A binder for this site on the DUF222 domain-containing protein of Dyella jiangningensis faces a mixed chemical problem. The helices and neighbouring loops present leucine, isoleucine and alanine among acidic and polar side chains, so a partner must cover greasy surface without stranding a charge. Our binder is a nanobody, numbered sequentially along its chain, as is the target. All structures and outcomes here are model predictions, and experiments might disagree.

Target sequence: MNETLYPATDALDLARSLLAIATEACDAGTMSEELADSLRLAAEGLAADLAEWRSQQADTLSARANMAINWALIDLDAVAQFSKLMACTHLTDPCAVRLLTIIKHTTDRAAQSLVTSGVRIALVSAVHDGHLAGNMP

Starting nanobody: QVQLVESGGGLVQAGGSLRLSCAASGSTSSILVVGWYRQAPGKERELVAAIIIISGRAYYADSVKGRFTISRDNAKNTVYLQMNSLKPEDTAVYYCAANVVGSTGAYWGQGTQVTVSS

Computed backbone of the complex, before any changes:
């Protein structure tokens, strides 16, 4: 059941999209300032949406799920900070490759934490507020 | 090899709306992320919105959240930026940029001027 004009997007699918981007950059050995900037924004946004979603669950989450989501939040914040560093500093090629590897692994760990949580997290973004098109279109 | 052409800029009064388009051609199936950037005179270029093409999920800078909406039409290879509740501080040249598989840099459009008068 995934049809919608407002695609409510699974947080795990979003994390895996970020992982795919980080993996491509790691394989290429570089990440443009623009891609790093986009990845930072996306990681920040996913973390904010995930935190908001959890705050709306009251006490319905098991201790395991809640802890796993906390680990994912910590890692998404780290991905945002590492991506900011990629975008804002002129790193040497070996340092940039090492940072890319860290970004990839940290994003992967965030996705794994969402798997470990055992819950499906459907996020609704601000992009859905009050607009008639968009797509969903 | 991706080419991007922006359109839809212009002069608009505060509180008004504009819709920018970024039409992509060339090797468009390799595009991962499209971002809209803006640059006002004397200021650094800033990312205002990004969309991950495969998922359609959009992300926004705090300064435009709730007012701007980025969207895509994959059949037309076009990304849109709907800008509502425009303010004079939104005045800038707006650029779209595409990040592609295996690329070390982004492909940029030529920019389109948006001017919001008070």

Each variant is built on and compared with the incumbent, the best design so far. Substitutions always belong to the binder.

## Variant 1

Problem: In CDR2, A50 grazes target S38 and L41, while Y59 lies against target L41, A42 and G45. Does A50→Q/Y59→H improve predicted binding?

Solution: No, it is far worse, with no reliable pose. Both substitutions bring polar groups to a largely nonpolar helix face, which may be costly.

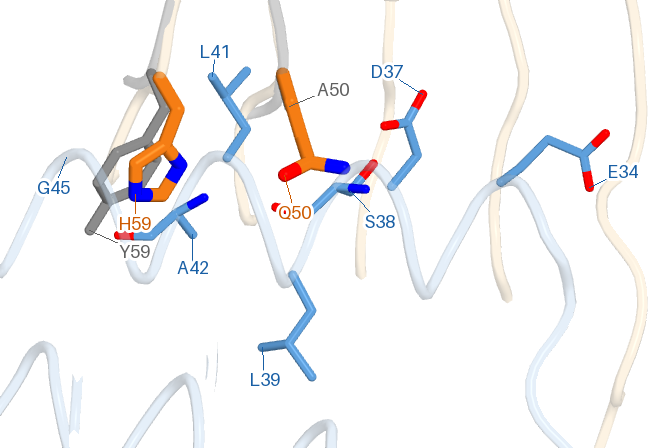
A50→Q/Y59→H overlaid on the earlier pose near target S38, L41 and A42, with old side chains gray, new ones orange and target residues blue. Dashes in these pictures mark polar contacts in a single prediction; only those that persist from model to model count as bonds in the text.

## Variant 2

Problem: A50 sits lightly by target S38 and L41, and A58 has no lasting contact. Would A50→W/A58→V be worth keeping?

Solution: No, predicted binding declines sharply, and the model cannot place the binder. Both larger residues tried at 50 accompany failure, hinting at limited room.

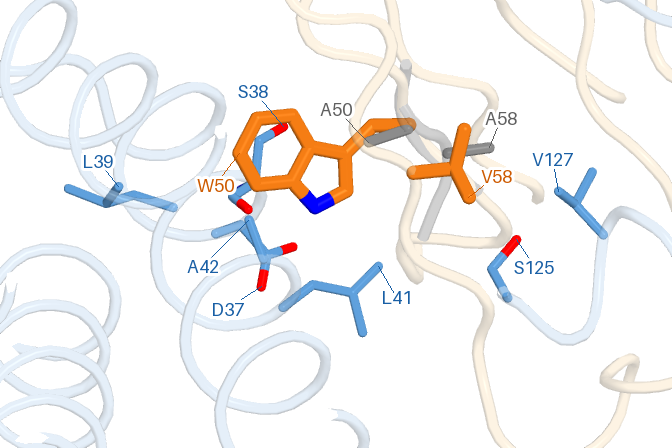
A50→W/A58→V overlaid near target S38, L41 and S125.

## Variant 3

Problem: In CDR3, V101 and G102 only brush target E24. Could V101→K/G102→A give a tighter hold?

Solution: Yes, the predicted hold is tighter, and this becomes the incumbent. The pose shifts: K101 packs against target E24, A102 grazes target A28, and binder I54 meets target S17. Lysine plausibly suits its acidic neighbour, though no salt bridge appears and alanine may share the credit.

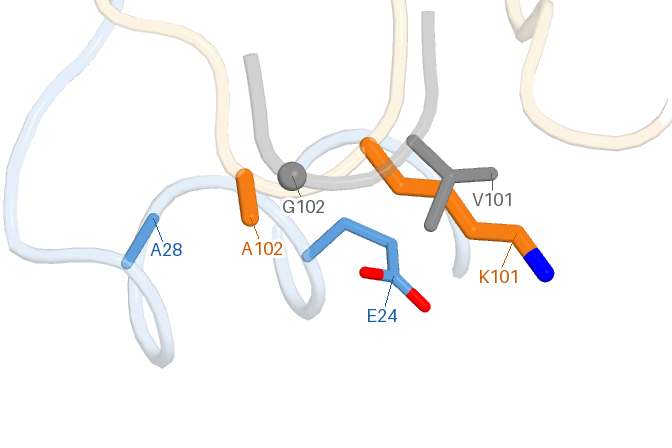
V101→K/G102→A beside target E24 and A28.

## Variant 4

Problem: I52 rests on target I21, K101 on target E24, and A102 skims target A28. Assess whether I52→V/K101→Y/A102→I damages binding.

Solution: It does; predicted binding suffers badly, and no pose is dependable. Losing the charge near E24 or crowding CDR3 could be responsible, but the three effects cannot be separated.

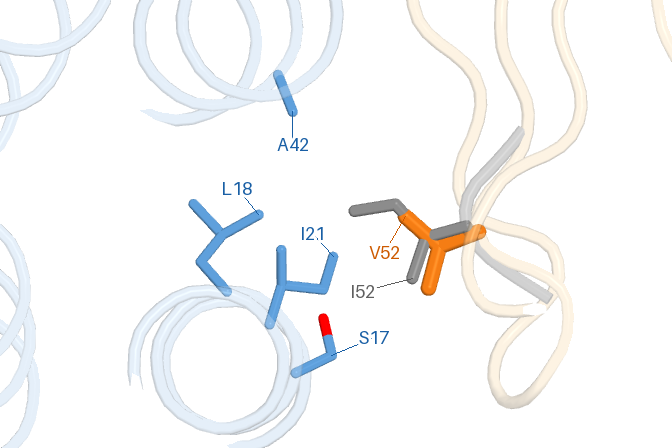
I52→V overlaid near target S17, L18 and I21.

## Variant 5

Problem: R57 touches target L14 and forms a salt bridge with target D49. N99 hydrogen-bonds to target S32 and the L35 backbone, and G105 brushes target S32 and E34. Does R57→T/N99→R/G105→V improve binding?

Solution: No, the prediction is far worse, without a settled pose. Arginine may be too long to reproduce the hydrogen bonds of N99, though either other substitution could also hurt.

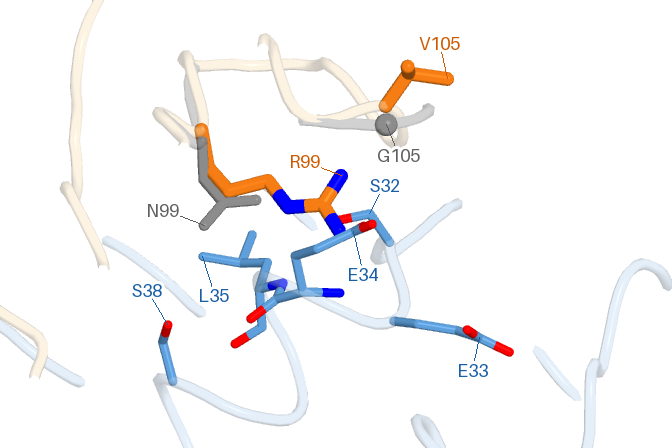
N99→R/G105→V overlaid near target S32, E34 and L35.

## Variant 6

Problem: L32, in CDR1, grazes target E24, and S55 grazes target L14 and S17. Is L32→Y/S55→V worth adopting?

Solution: No, modelled binding declines. Y32 reaches target I21, while V55 only skims target Y6, T9, L14 and S17. The pose shifts, and binder I52 and I54 lose target I21 and S17, so the new packing seems to displace the old.

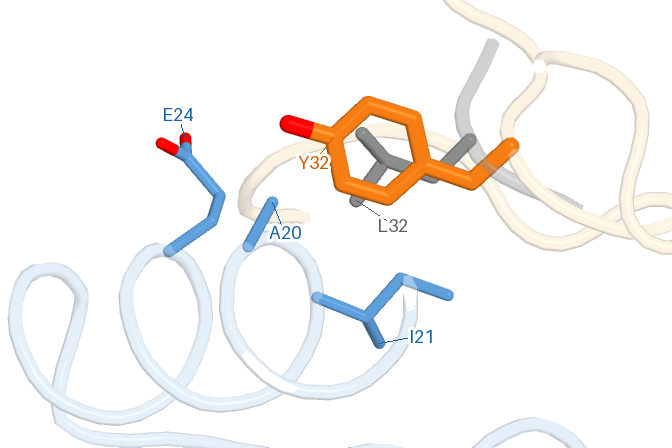
L32→Y beside target A20, I21 and E24.

## Variant 7

Problem: S55 and R57 border target L14, R57 pairs with target D49, and Y59 covers target L41, A42, G45 and L46. Could S55→F/R57→F/Y59→N tighten the hold?

Solution: No, the predicted hold is much looser, and the pose is uncertain. A small polar asparagine probably covers that helix face poorly, though the two new rings complicate the inference.

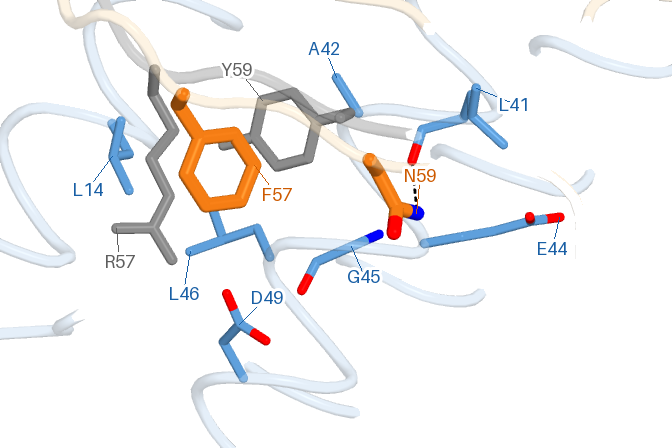
R57→F/Y59→N near target L14, L41, G45 and D49.

## Variant 8

Problem: I52 packs against target I21, and S55 lightly meets target L14 and S17. Assess whether I52→L/S55→Y damages binding.

Solution: It does; computed binding suffers. Y55 packs against target L14, but L52 merely brushes target L14 and A42. In the shifted pose, I54 leaves target S17 and N99 loses its bond to the target L35 backbone, apparently a poor exchange.

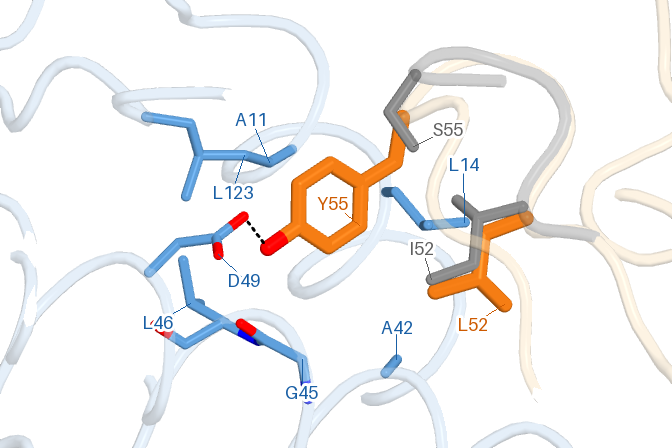
I52→L/S55→Y near target L14 and A42, with the old binder overlaid on the new pose.

## Variant 9

Problem: I52 contacts target I21, and A106 contacts target E34. Does I52→L/A106→M improve binding?

Solution: No, predicted binding stays about the same, so the incumbent remains. In a different pose, L52 packs against target A42, G45 and L46, and M106 against target E34, L35 and S38. The added contacts may simply offset what rearrangement costs.

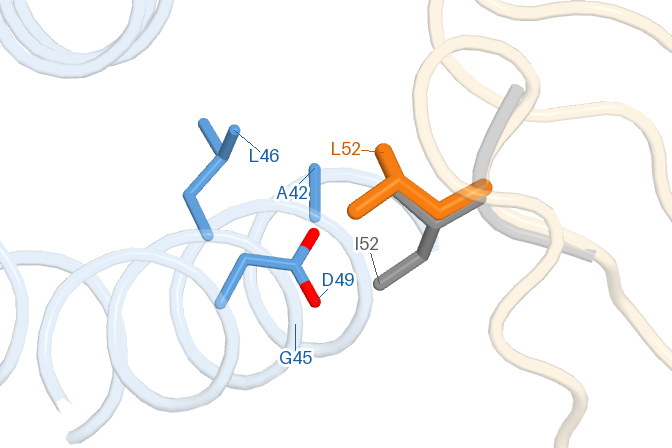
I52→L near target A42, G45 and L46, with the old binder overlaid on the new pose.

## Variant 10

Problem: S55 skims target L14 and S17, while Y59 spans the target helix from L41 to L46. Would S55→T/Y59→V be worth keeping?

Solution: No, predicted binding falls steeply, and no trustworthy pose emerges. Valine is nonpolar but short, and probably cannot replace a broad ring lying over small alanine and glycine residues.

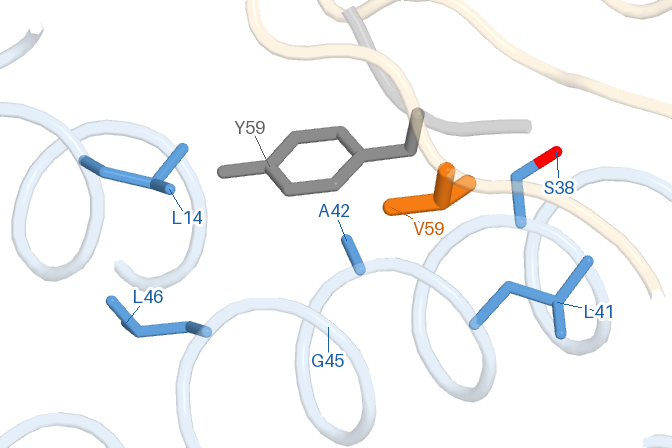
Y59→V near target L41, A42, G45 and L46.

## Variant 11

Problem: Y59 lies along that same target helix, and K101 against target E24. Could Y59→F/K101→W give a tighter hold?

Solution: No, the modelled hold is far looser, with no clear placement. Phenylalanine keeps the ring, so either the tyrosine hydroxyl matters or tryptophan suits the acidic neighbourhood badly, or both.

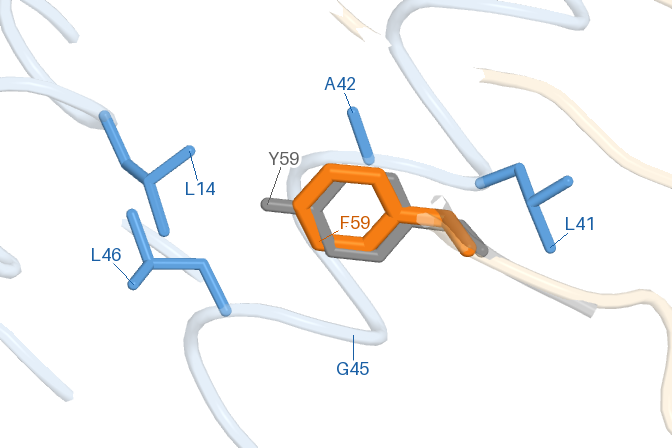
Y59→F near target L41, A42, G45 and L46.

## Variant 12

Problem: K101 meets target E24, and S103 grazes target T30. Assess whether K101→L/S103→R damages binding.

Solution: It does; predicted binding suffers heavily, and the pose is unresolved. Net charge is unchanged, which suggests that the location of the charge, or the bulk at 103, matters.

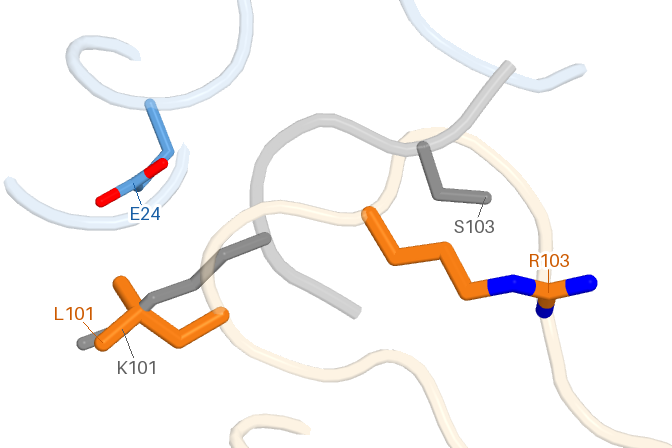
K101→L/S103→R with target E24.

## Variant 13

Problem: V33 packs against target L35, S55 brushes target L14 and S17, and R57 touches target L14 while pairing with target D49. Does V33→I/S55→T/R57→F improve binding?

Solution: Yes, predicted binding rises greatly, giving a new incumbent. I33 packs against target I21 and S38, T55 against target L14, and F57 against target T9, L14, L123, V124 and S125. New hydrogen bonds join the A58 backbone to target S125, Y60 to the target A126 backbone, and N99 to target S38. The salt bridge goes, as do the contacts of I54 with target S17 and N99 with target S32.

Burying a ring between helix and loop plausibly outweighs these losses, though no substitution is isolated. Both F57 and T55 appeared earlier in failing variants that also replaced Y59.

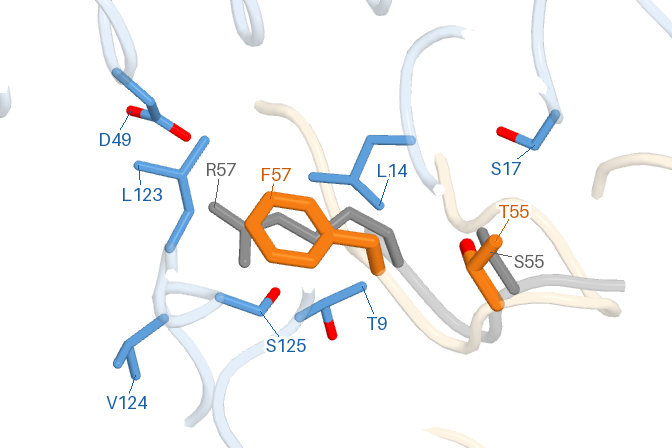
S55→T/R57→F among target T9, L14, L123, V124 and S125.

## Variant 14

Problem: I52 rests on target I21, and T104 grazes target T30 and S32. Is I52→P/T104→D worth adopting?

Solution: Yes, computed binding improves, and both substitutions join the incumbent. P52 has no lasting contact and D104 only brushes target S32, while framework Y37 gains a hydrogen bond to target D37. The new side chains' contacts do not explain the gain; proline may stiffen CDR2.

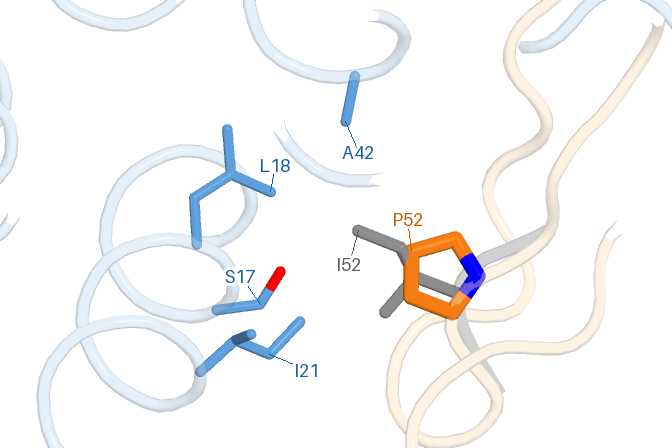
I52→P near target S17, L18 and I21.

## Variant 15

Problem: I33 packs against target I21 and S38, and F57 nestles among target T9, L14 and L123 to S125. Could I33→R/F57→H tighten the hold?

Solution: No, the predicted hold is much looser, with no credible pose. Both substitutions put polar groups where hydrocarbon packs, probably paying to shed water for little return.

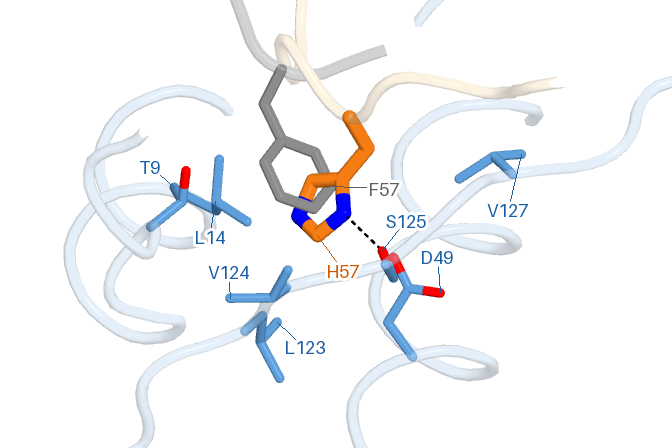
F57→H near target T9, L14, L123 and V124.

## Variant 16

Problem: Y59 covers target L41, A42, G45 and L46, and A106 touches target E34. Assess whether Y59→I/A106→N damages binding.

Solution: It does; modelled binding suffers greatly, and placement is uncertain. Every variant replacing Y59 fares badly, suggesting a specific need for tyrosine, although each carries other substitutions.

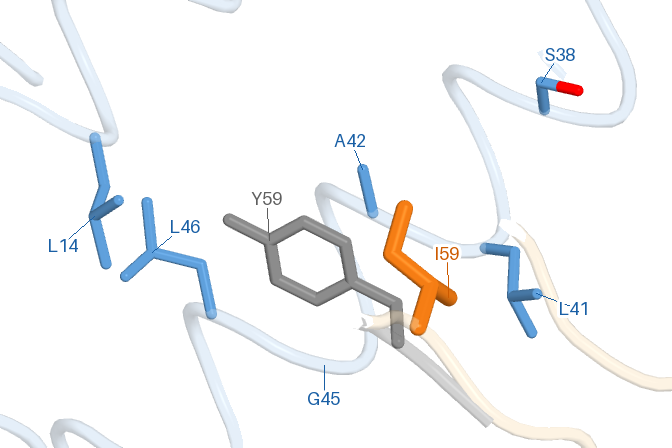
Y59→I overlaid near target L41, A42, G45 and L46.

## Variant 17

Problem: L32 now has no persistent contact, and A106 lies against target E34. Does L32→Y/A106→R improve binding?

Solution: No, the prediction is far worse, without a reliable pose. A nearby glutamate does not guarantee arginine a fit, and Y32, also present in an earlier decline, may contribute.

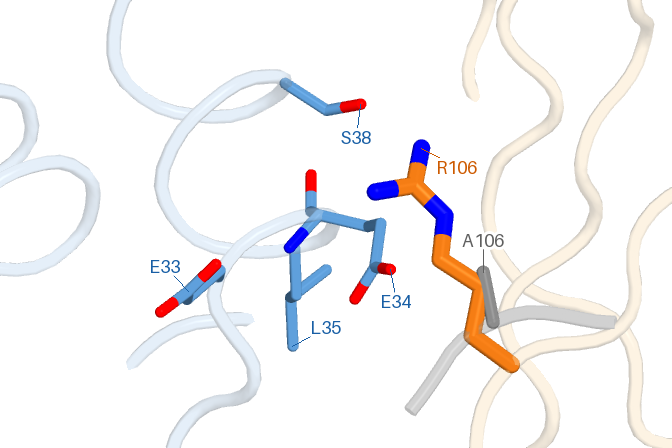
A106→R overlaid near target E33, E34 and L35.

## Variant 18

Problem: F57 packs against target T9, L14 and L123 to S125, A102 has no stable contact, and D104 skims target S32. Would F57→I/A102→V/D104→T be worth keeping?

Solution: No, predicted binding declines sharply. I57 retains only target L14, while V102 brushes target T30 and T104 packs against it. The pose shifts, breaking the hydrogen bonds from Y37, A58 and N99 to target D37, S125 and S38. Isoleucine seems unable to bridge helix and loop, though the CDR3 changes may also matter.

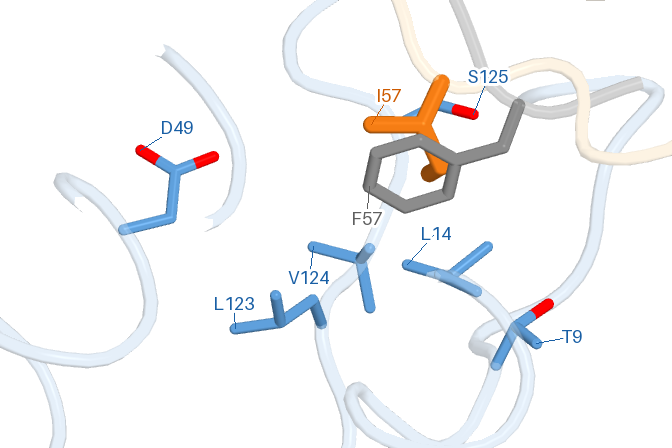
F57→I near target T9, L14, L123 and S125.

## What the target wants

The best design is variant 14, predicted to bind far better than the start through a confidently modelled interface. It carries V33→I/I52→P/S55→T/R57→F/V101→K/G102→A/T104→D.

Final nanobody: QVQLVESGGGLVQAGGSLRLSCAASGSTSSILIVGWYRQAPGKERELVAAIPIITGFAYYADSVKGRFTISRDNAKNTVYLQMNSLKPEDTAVYYCAANVKASDGAYWGQGTQVTVSS

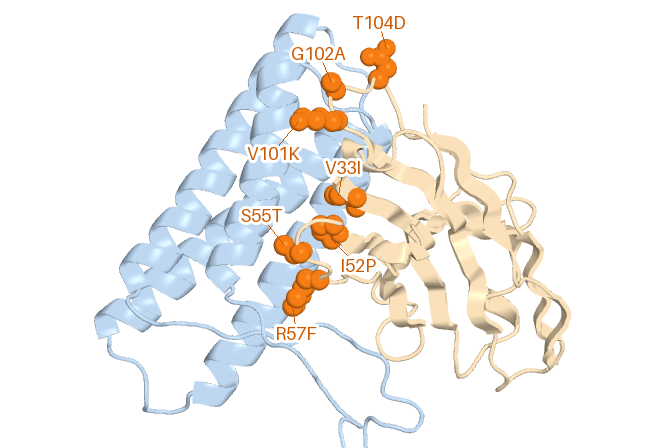
The final complex, with the target pale blue, the binder pale orange and side chains that differ from the start as orange spheres.

The predictions favor two aromatic anchors in CDR2: phenylalanine at 57, between target L14 and the L123 to S125 loop, and tyrosine at 59, over target L41, A42, G45 and L46. Around them, they favor compact T55 against target L14 and nonpolar I33 against target I21 and S38. The A58 backbone bonds to target S125, while framework L47, Y60 and T69 reach target L41, A126 and H128.

On the polar side, they favor N99 bonding to target S38 and the L35 backbone, Y37 and W108 bonding to target D37 and E34, small A106 against target E34, and K101 beside target E24. P52, A102 and D104 come with the gains, without a clear contact explanation.

The predictions argue against replacing Y59, enlarging A50, putting tyrosine at 32 or arginine at 33, swapping F57 for histidine or isoleucine, and exchanging K101 for a bulky uncharged residue. Since substitutions always come in groups, each warning remains an inference.